# Substitutions in a minibinder against a bacterial NFACT RNA-binding domain-containing protein

The target is a bacterial NFACT RNA-binding domain-containing protein.

Target sequence: MAADRSPKGTSDPDTGVWQGQTVARRFVAPDGTVVLVGRTAADNDILTFKLASQKDFWLHVAGESGSHVVVRNPEGLSRLPRETLRFAAALAAGHSKARKGGQVAVHVARVSDVKKPRGMPAGKVTLARFESVRVRPSTEAP

Starting minibinder sequence: MSEEEMKELYKLFKKFYKKHPKEYDKVFDKLSSKVGGPMIGFDLDDEEEFAEMMKFFFKKAEEVEEAGGDVSVEDLIDELLDAYKKYQ

Predicted complex (target, then binder):
Amino acid sequence: MAADRSPKGTSDPDTGVWQGQTVARRFVAPDGTVVLVGRTAADNDILTFKLASQKDFWLHVAGESGSHVVVRNPEGLSRLPRETLRFAAALAAGHSKARKGGQVAVHVARVSDVKKPRGMPAGKVTLARFESVRVRPSTEAP
Amino acid sequence: MSEEEMKELYKLFKKFYKKHPKEYDKVFDKLSSKVGGPMIGFDLDDEEEFAEMMKFFFKKAEEVEEAGGDVSVEDLIDELLDAYKKYQ
């Protein structure tokens, strides 16, 4: 009878699952850091505003449409190691409209600095604070 | 200003973006900081998405102005128009 008392689907920020629903693809950087890449506009909002922690890092290509990318930060680092940052930024560029171009700018912020003004469409946000890096797009990590 | 007039302004601002993207970016980044930062996720090459982004930008500006912030919607429009005329 134990199965009759199961909760509604579980959530796990390290696998990209929110209440039983997969809302992100999971990648692992060379240092073991988990990176989550949203799929649809609705999934991006769930990933960013429901699943991710405030201290996680958030990346998105500048000036184009693309996936929200969350870098898990359970240790509370104040900034990402360079290799991990570039890995996540390349994924953000590769999962965007700019994926076929050369180097592209990618915004880097904390999840806590990503805001959703009332009425803003799914997947669209504003950034209260951010930095930028330039990377070449990638859809896979070597 | 009517919605029809605003739509015509959005087309003009898109022309500015298309003709002089670097100068547009400088002006719009400066103005965006007054209303809570840049708007992310819009495809600026798409006419409908550009218009939608501009609609939200000015809606946010109205909210800041109504809350007593140091922002005027008419001044933002004038600044974009003046910049566009300068770079024609």
């Amino acid at each position: 009878m134990a199965a009759d008392r199961s909760p509604k689907g579980t959530s796990d920020p390290d696998t990209g699952v929110w209440q039983g629903q997969t809302v992100a693809r999971r990648f692992v950087a060379p240092d073991g850091t988990v990176v989550l890449v949203g799929r649809t506009a609705a999934d991006n909002d769930i990933l960013t505003f429901k699943l991710a922690s405030q201290k996680d890092f958030w990346l998105h290509v500048a000036g184009e449409s693309g996936s929200h990318v969350v870098v898990r930060n359970p240790e509370g680092l104040s900034r990402l190691p360079r290799e991990t940052l570039r890995f996540a930024a390349a994924l953000a560029a590769g999962h965007s409209k700019a994926r076929k171009g050369g180097q592209v700018a990618v915004h880097v912020a904390r999840v806590s600095d990503v805001k959703k003004p009332r009425g803003m469409p799914a997947g669209k946000v504003t950034l209260a604070r951010f930095e930028s890096v330039r990377v070449r797009p990638s859809t896979e990590a070597p | 200003m009517s919605e029809e007039e605003m739509k015509e302004l959005y087309k003009l601002f898109k022309k500015f973006y298309k003709k002089h993207p670097k100068e547009y970016d400088k002006v719009f980044d400066k103005l965006s900081s007054k209303v809570g930062g840049p708007m992310i996720g819009f495809d600026l090459d798409d006419e409908e998405e550009f218009a939608e982004m501009m609609k939200f930008f000015f809606k946010k500006a109205e909210e800041v102005e109504e809350a007593g912030g140091d922002v005027s919607v008419e001044d933002l429009i004038d600044e974009l128009l003046d910049a566009y005329k300068k770079y024609q």

Every structure and binding outcome here comes from computation rather than experiment.

## 1. Ile40→Phe, Asp43→Leu, Lys59→Asp

Predicted binding after Ile40→Phe, Asp43→Leu and Lys59→Asp is much weaker. In the parent sequence, binder Ile40 sits on a strand, pairing its backbone with target Val125 and resting its side chain against His60, Val125 and Leu127. Binder Asp43 forms a salt bridge with target Lys97, which leucine cannot do, while Lys59 only grazes target Arg118. The mutant cannot be placed reliably, so crowding at 40 and the lost charge at 43 are only possible causes.

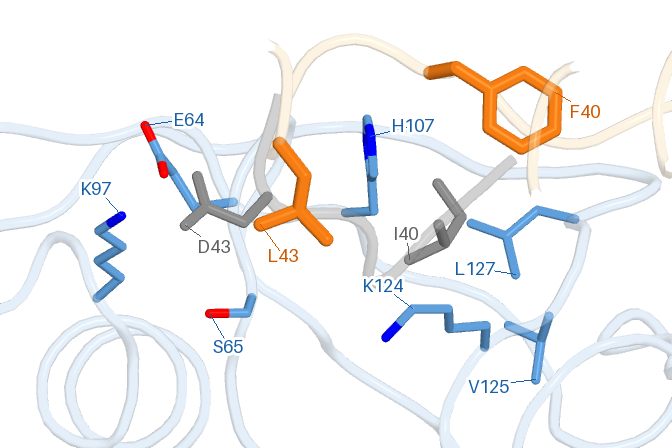
Ile40→Phe and Asp43→Leu overlaid on the parent pose near target Lys97, Val125 and Leu127, with old side chains gray, new ones orange and target residues blue. Dashes in these pictures mark polar contacts in a single prediction; some don't hold up in repeat predictions, and the text doesn't count them.

## 2. Glu49→Asp, Phe56→Leu

Relative to the parent sequence, Glu49→Asp with Phe56→Leu seems to leave modelled complex formation about the same. Both lie on the binder's third helix. The shorter aspartate gives up a salt bridge to target Lys124, and leucine hardly reaches the target's Gly119–Pro121 loop, where phenylalanine lay. Binder Met39 gains contact with target Met120, which may compensate. Neither substitution is kept.

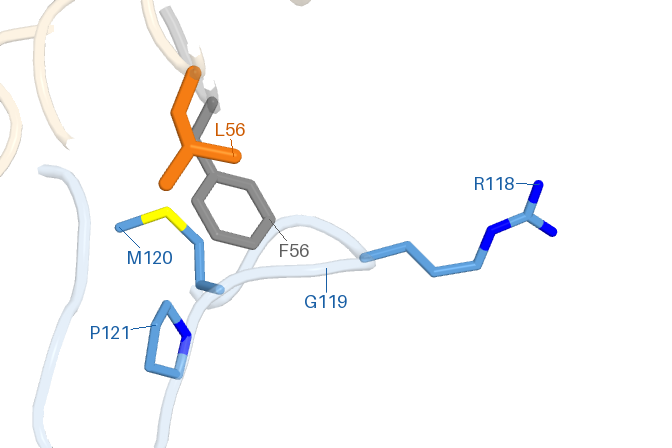
Phe56→Leu beside target Gly119, Met120 and Pro121.

## 3. Asp45→Tyr, Phe56→Val, Glu63→Asp

According to the prediction, Asp45→Tyr, Phe56→Val and Glu63→Asp make the binder far worse at holding the target. Replacing binder Asp45 removes a like charge near target Glu64, yet no dependable complex emerges. Binder Glu63 has no lasting contact to lose. Since leucine was tolerated at 56, valine's shorter reach and poor helix propensity may matter more than loss of the ring.

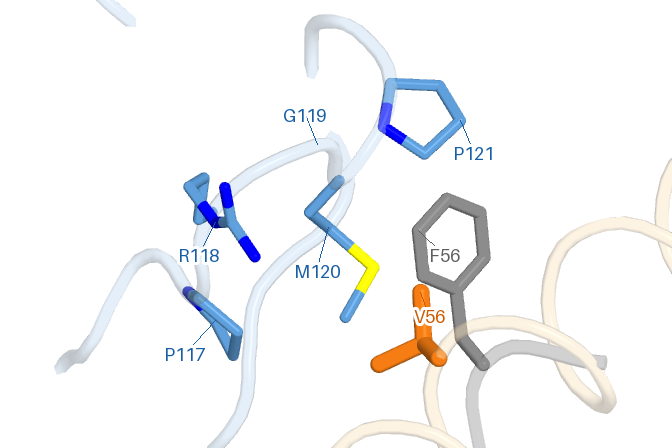
Phe56→Val overlaid on the parent pose beside target Pro117 through Pro121.

## 4. Pro38→Gln, Gly41→Gln, Leu44→Gly

Computed engagement of the target by the Pro38→Gln, Gly41→Gln, Leu44→Gly mutant wanes sharply. In the parent, binder Pro38 lies against target Phe130, binder Gly41 hydrogen-bonds through its backbone to target Lys124, and binder Leu44 skims target Gly63. The mutant's placement is uncertain, but a side chain at 41 could disturb the loop leaving the strand, since glycine allows backbone angles that other residues resist.

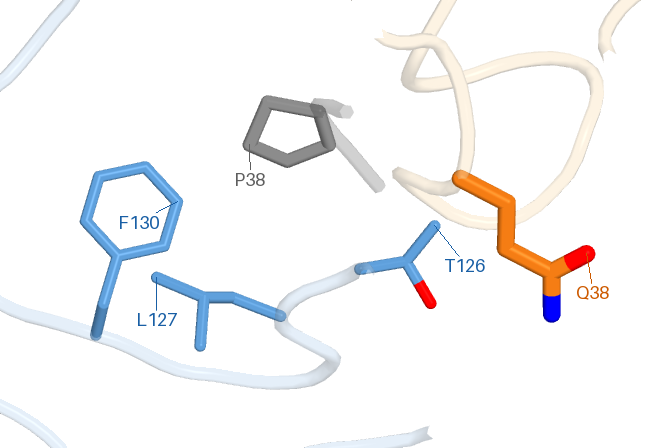
Pro38→Gln overlaid on the parent pose near target Thr126, Leu127 and Phe130.

## 5. Gly41→Leu, Phe42→Asp, Phe56→Leu

With Gly41→Leu, Phe42→Asp and Phe56→Leu, predicted binding suffers badly, and no trustworthy arrangement is found. Leu56 was tolerated in mutant 2, so suspicion falls on the binder's loop. There Phe42 normally leans on target Met120 and Lys124, and aspartate is a poor partner for their nonpolar portions. The loss of Gly41 could matter just as much.

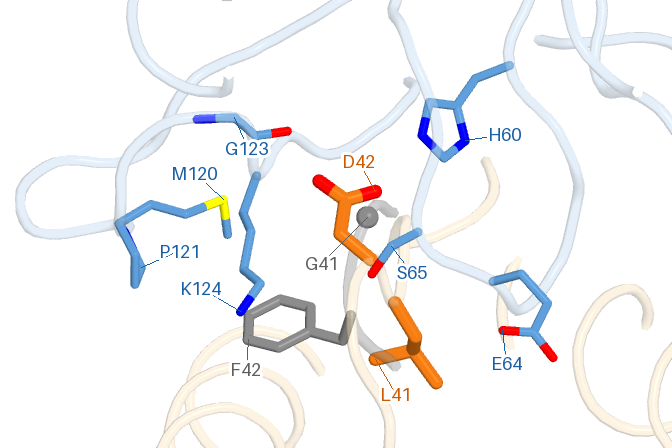
Phe42→Asp and Gly41→Leu with target His60, Met120 and Lys124.

## 6. Met39→Asp, Gly41→Ala, Glu52→Asp

The model says Met39→Asp, Gly41→Ala and Glu52→Asp greatly weaken the interface. In the parent, binder Met39 rests on target Thr126, while binder Glu52 is marginal to the site. Aspartate is a poor strand former, and even a methyl group at 41 may be unwelcome. Without a credible complex, these explanations cannot be separated.

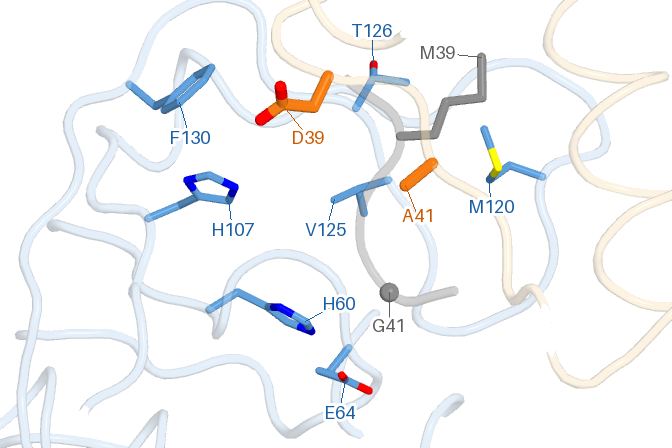
Gly41→Ala and Met39→Asp overlaid on the parent pose near target His60, Met120 and Thr126.

## 7. Ile40→Phe, Gly41→Val

Binding after Ile40→Phe and Gly41→Val is predicted to be far weaker. Both add bulk where the binder's backbone hydrogen-bonds to target Val125 and Lys124. Such bonds need a close approach, so obstruction is plausible, although the mutant gives no firm geometry to inspect.

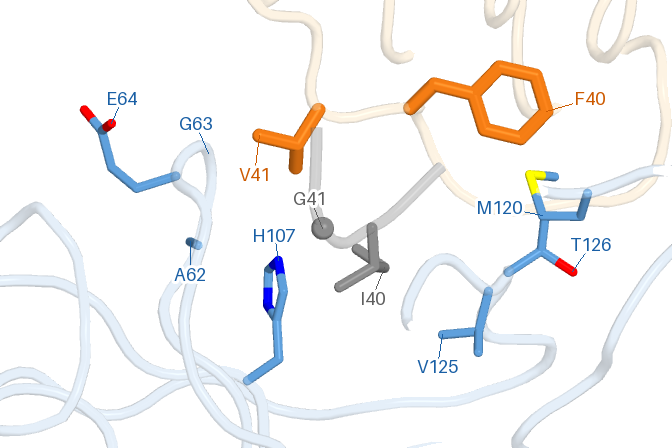
Ile40→Phe and Gly41→Val overlaid on the parent pose near target Glu64, His107 and Val125.

## 8. Leu44→Ile, Glu49→Lys

Compared with the parent sequence, Leu44→Ile with Glu49→Lys appears to strongly disfavor the modelled complex, leaving its arrangement unresolved. The change at binder 44 is conservative and peripheral, whereas Lys49 puts a positive charge where glutamate paired with target Lys124. Mutant 2 lost that salt bridge at little cost, so repulsion is a likelier explanation than the missing bridge alone.

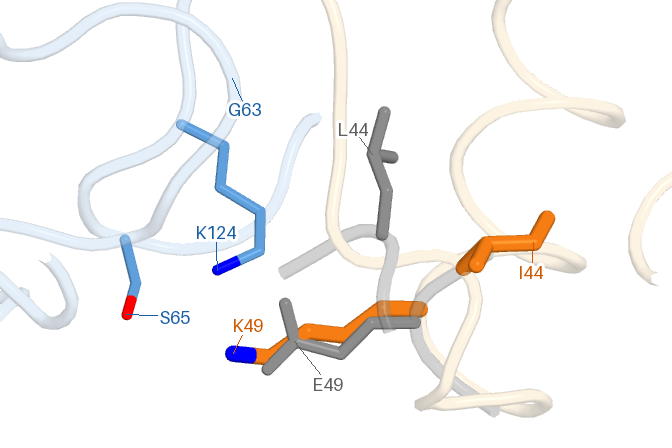
Glu49→Lys and Leu44→Ile overlaid on the parent pose near target Gly63, Ser65 and Lys124.

## 9. Pro38→Thr, Ile40→Phe

The prediction is that Pro38→Thr and Ile40→Phe leave the binder much less able to hold the target. These positions pair the binder's strand with target Leu127 and Val125, and the mutant has no well-defined binding mode. Phe40 again accompanies a large loss, suggesting that the ring is too big, though it has not been tested alone.

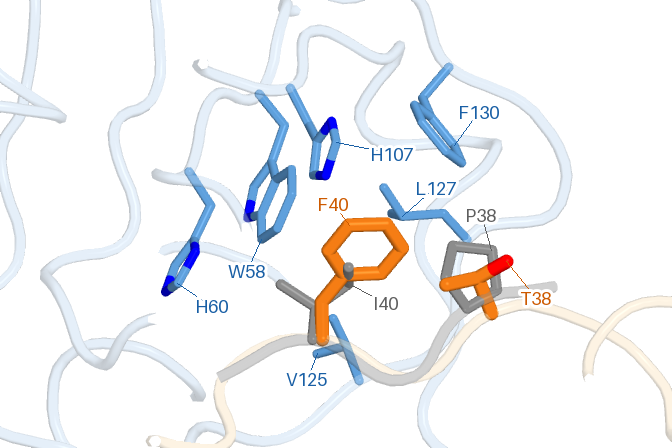
Ile40→Phe and Pro38→Thr with target His60, Val125, Leu127 and Phe130.

## 10. Gly36→Phe, Gly37→Gln, Glu52→Tyr

Predicted engagement by the Gly36→Phe, Gly37→Gln, Glu52→Tyr mutant declines. Binder Gln37 now meets target Thr126, and Tyr52 lies against target Pro121 while hydrogen-bonding to the backbone of target Gly119. However, binder Phe56 loses its contact with that proline, and Phe36 finds no steady partner. Replacing two glycines just before the strand may also strain the binder's loop. The starting sequence remains the parent.

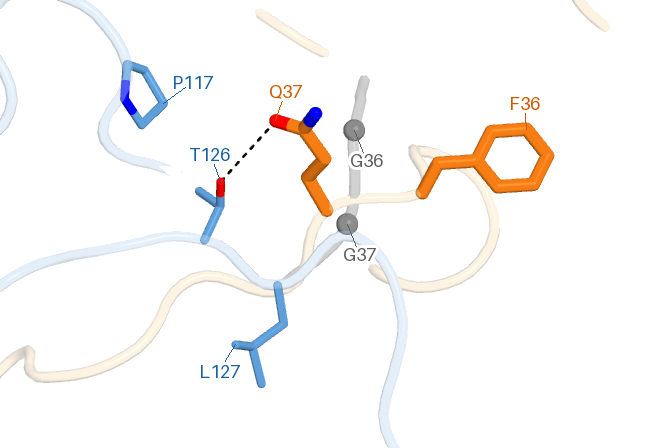
Gly37→Gln and Gly36→Phe near target Pro117, Thr126 and Leu127.

## 11. Pro38→Leu, Leu44→Arg

With Pro38→Leu and Leu44→Arg, computed binding improves. Binder Leu38 keeps the backbone hydrogen bond to target Leu127 and the contact with Phe130, and also reaches target His107. Leucine offers a longer nonpolar side chain to these rings and generally suits a strand better than proline. Arg44 merely brushes target Gly63, as its predecessor did, so position 38 is the likelier source of the gain, although it is not isolated. Both substitutions enter the parent sequence.

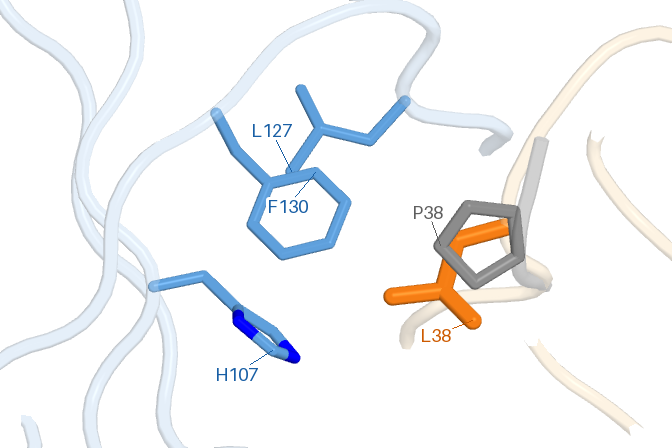
Pro38→Leu with target His107, Leu127 and Phe130.

## 12. Ile40→Val, Glu52→Thr, Lys60→Met

In the model, Ile40→Val, Glu52→Thr and Lys60→Met strengthen the interface. Though smaller, binder Val40 keeps isoleucine's partners and adds target Trp58, while binder Leu38 now nestles against target Leu127, as if the strand sits more snugly. On the third helix, Met60 reaches target Pro117 and Thr126, where lysine made no lasting contact. Thr52 largely gives up the contact that Glu52 has with target Pro121 in this parent. The credit cannot be divided, and all three substitutions are carried forward.

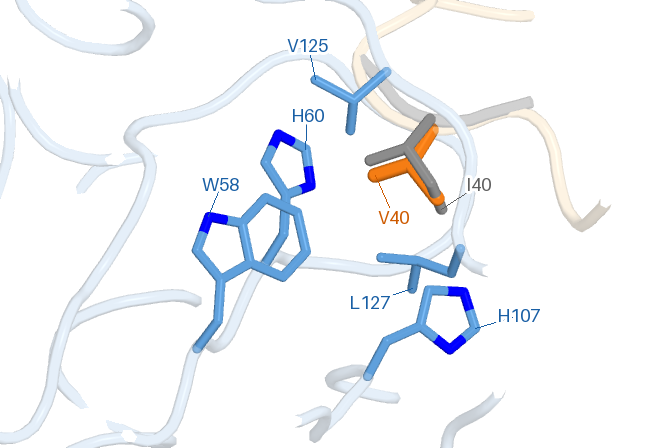
Ile40→Val among target Trp58, His60, Val125 and Leu127.

## 13. Val40→Ile, Phe42→Leu, Arg44→Trp

Modelled binding after Val40→Ile, Phe42→Leu and Arg44→Trp is much weaker. New hydrogen bonds link binder Leu42, Trp44 and Tyr17 to target Ser65, Gly63 and Glu64, respectively. Meanwhile, packing is lost between binder 42 and target Met120 and Lys124, binder 40 and target Trp58, binder Leu38 and target Leu127, and binder Asp43 and target Lys97. The new bonds, which must compete with water, apparently do not repay those losses.

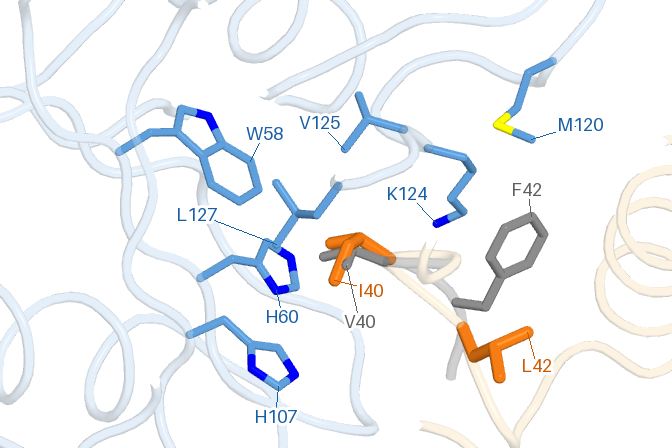
Val40→Ile and Phe42→Leu with target Trp58, Met120, Lys124 and Leu127.

## 14. Glu49→Trp, Phe56→Met

Against the parent sequence, Glu49→Trp with Phe56→Met is predicted to disfavor complex formation heavily. Binder Trp49 trades the salt bridge for packing against target Pro121 and Lys124, while Met56 retains only Met120 of the target loop. Binder Leu38, Val40 and Met60 also lose packing with target Leu127, Val125 and Pro117, respectively. Unlike the substitutions in mutant 2, this pair seems to unsettle the wider interface.

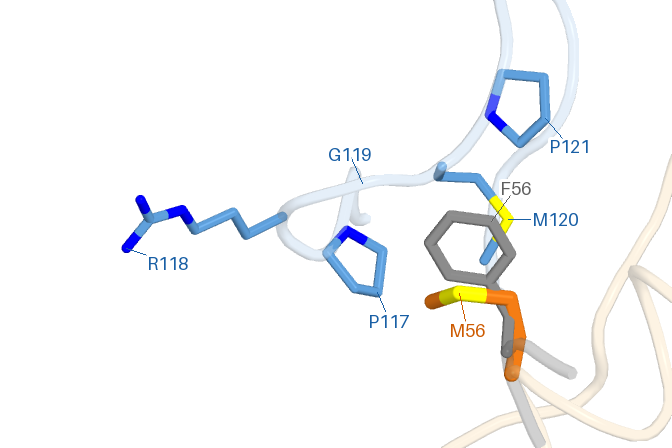
Phe56→Met beside target Gly119, Met120 and Pro121.

## 15. Leu38→Val, Gly41→Trp

By the prediction, Leu38→Val and Gly41→Trp make the binder far poorer at holding the target. Binder Val38 preserves the strand pairing and the contact with target Phe130, but its side chain falls short of target His107 and Leu127. Trp41 lies against target Lys124 without glycine's backbone hydrogen bond. Both changes plausibly contribute.

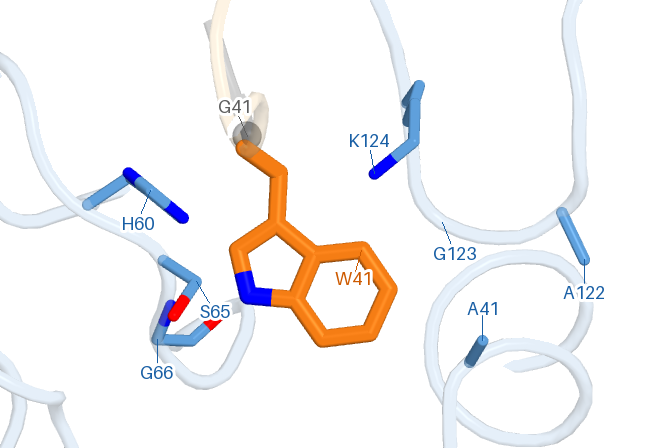
Gly41→Trp near target His60, Ser65 and Lys124.

## 16. Leu38→Val, Val40→Phe

Engagement of the target by the Leu38→Val, Val40→Phe mutant is expected to wane. Binder Val38 again loses side-chain contact with target His107 and Leu127. Phe40 keeps its backbone bond and spreads to target His107 and Phe130, but no longer packs against Val125. A ring can therefore be accommodated, perhaps helped by the smaller neighbor, but touching more residues need not mean a better fit.

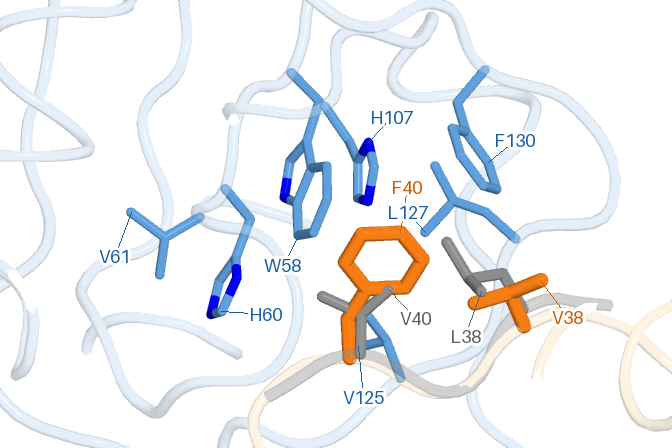
Val40→Phe and Leu38→Val among target Trp58, His107, Val125 and Phe130.

## 17. Leu38→Gln, Gly41→Arg

For Leu38→Gln with Gly41→Arg, predicted binding suffers severely, and the binder has no convincing position on the target. Glutamine brings a polar amide to the patch formed by target His107, Leu127 and Phe130. Arginine adds bulk and positive charge where the binder's backbone meets target Lys124. Either could be responsible.

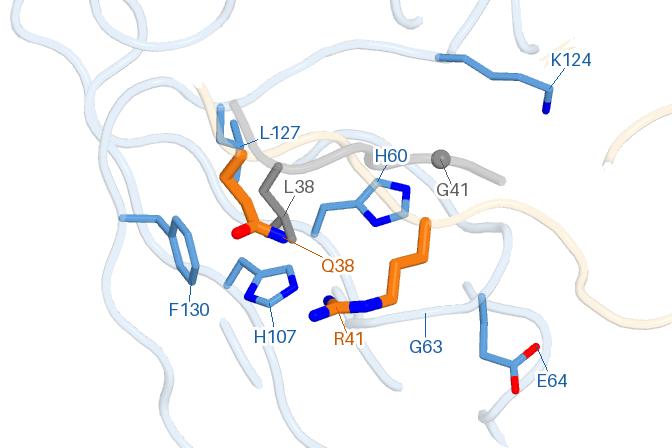
Gly41→Arg and Leu38→Gln overlaid on the parent pose near target His107, Lys124 and Phe130.

## 18. Leu38→Phe, Asp43→Gly, Phe56→Trp

The model indicates that Leu38→Phe, Asp43→Gly and Phe56→Trp weaken the interface. Binder Phe38 keeps the backbone bond but packs only against target Phe130, and Gly43 forfeits the salt bridge to target Lys97. Trp56 exchanges target Pro121 for Pro117, which binder Met60 loses, while binder Val40 loses packing with target Trp58 and Val125. The larger rings may displace their neighbors, though the missing charge could also explain the decline.

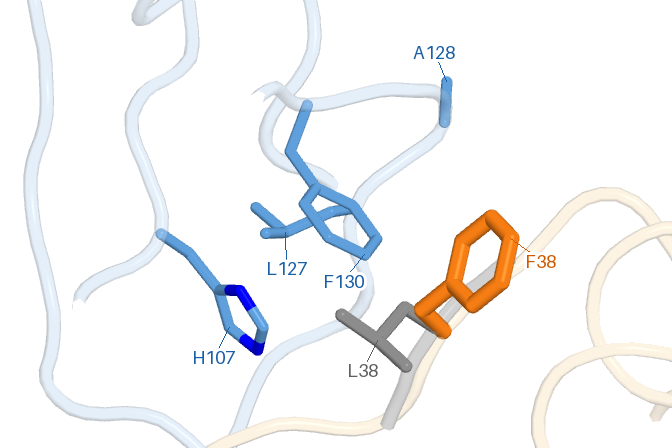
Leu38→Phe with target His107, Leu127 and Phe130.

## 19. Met39→Phe, Val40→Ala, Phe42→Tyr

Computed binding after Met39→Phe, Val40→Ala and Phe42→Tyr is about the same. Binder Phe39 settles against target Met120 and Thr126, which methionine only skims in this parent, and Tyr42 keeps phenylalanine's partners. Ala40 retains its backbone bond but packs only against target Leu127, and binder Met60 loses target Thr126. Gains and losses appear to cancel, and the parent sequence stands.

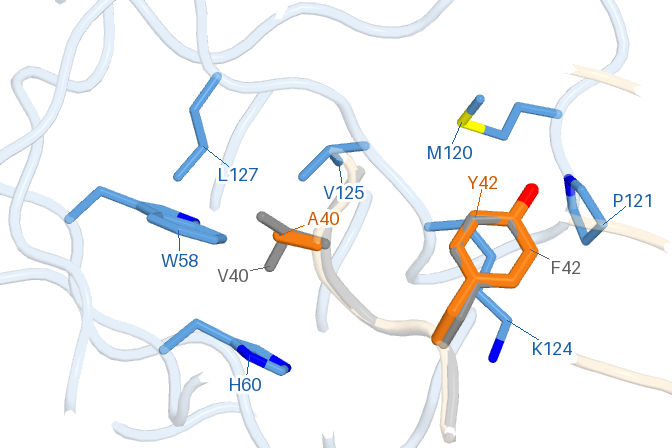
Val40→Ala and Phe42→Tyr with target Trp58, Met120, Lys124 and Leu127.

## The resulting design and what the target wants

The best design is mutant 12, which carries Pro38→Leu, Ile40→Val, Leu44→Arg, Glu52→Thr and Lys60→Met. It is predicted to bind far better than the starting sequence, with a confidently modelled interface.

Final sequence: MSEEEMKELYKLFKKFYKKHPKEYDKVFDKLSSKVGGLMVGFDRDDEEEFATMMKFFFKMAEEVEEAGGDVSVEDLIDELLDAYKKYQ

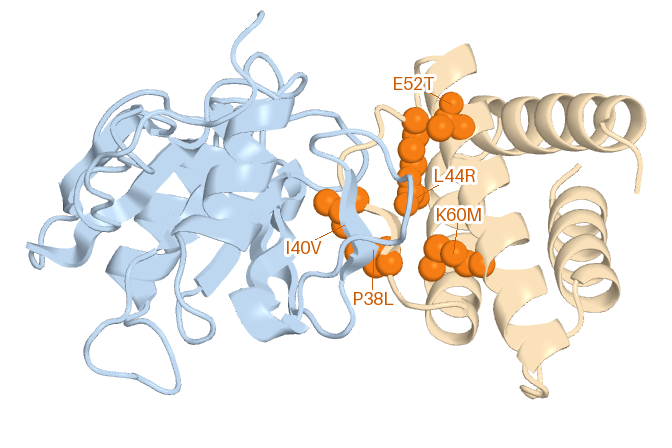
The whole final complex, with the target pale blue, the binder pale orange and side chains that differ from the start as orange spheres.

The predictions favor a binder strand that pairs with the backbone of target Val125 and Leu127 and presents moderately sized aliphatic side chains. Leucine at binder 38 covers target His107, Leu127 and Phe130, and valine at 40 fits among target Trp58, His60, Val125 and Leu127. In the following loop they favor glycine at 41, an aromatic ring at 42 against target Met120 and Lys124, and aspartate at 43 opposite target Lys97.

On the binder's third helix, the favored design covers the target's Pro117–Pro121 loop with hydrophobic Phe56 and Met60, and sets Glu49 opposite target Lys124. There is some latitude here, since Asp49 with Leu56 is tolerated.

The predictions argue most consistently against any side chain at binder 41. They also discourage phenylalanine at 40, polar residues at 38, aspartate at 39 or 42, lysine or tryptophan at 49, and new peripheral hydrogen bonds gained at the expense of central packing. Each of these preferences is inferred from substitutions made in combination.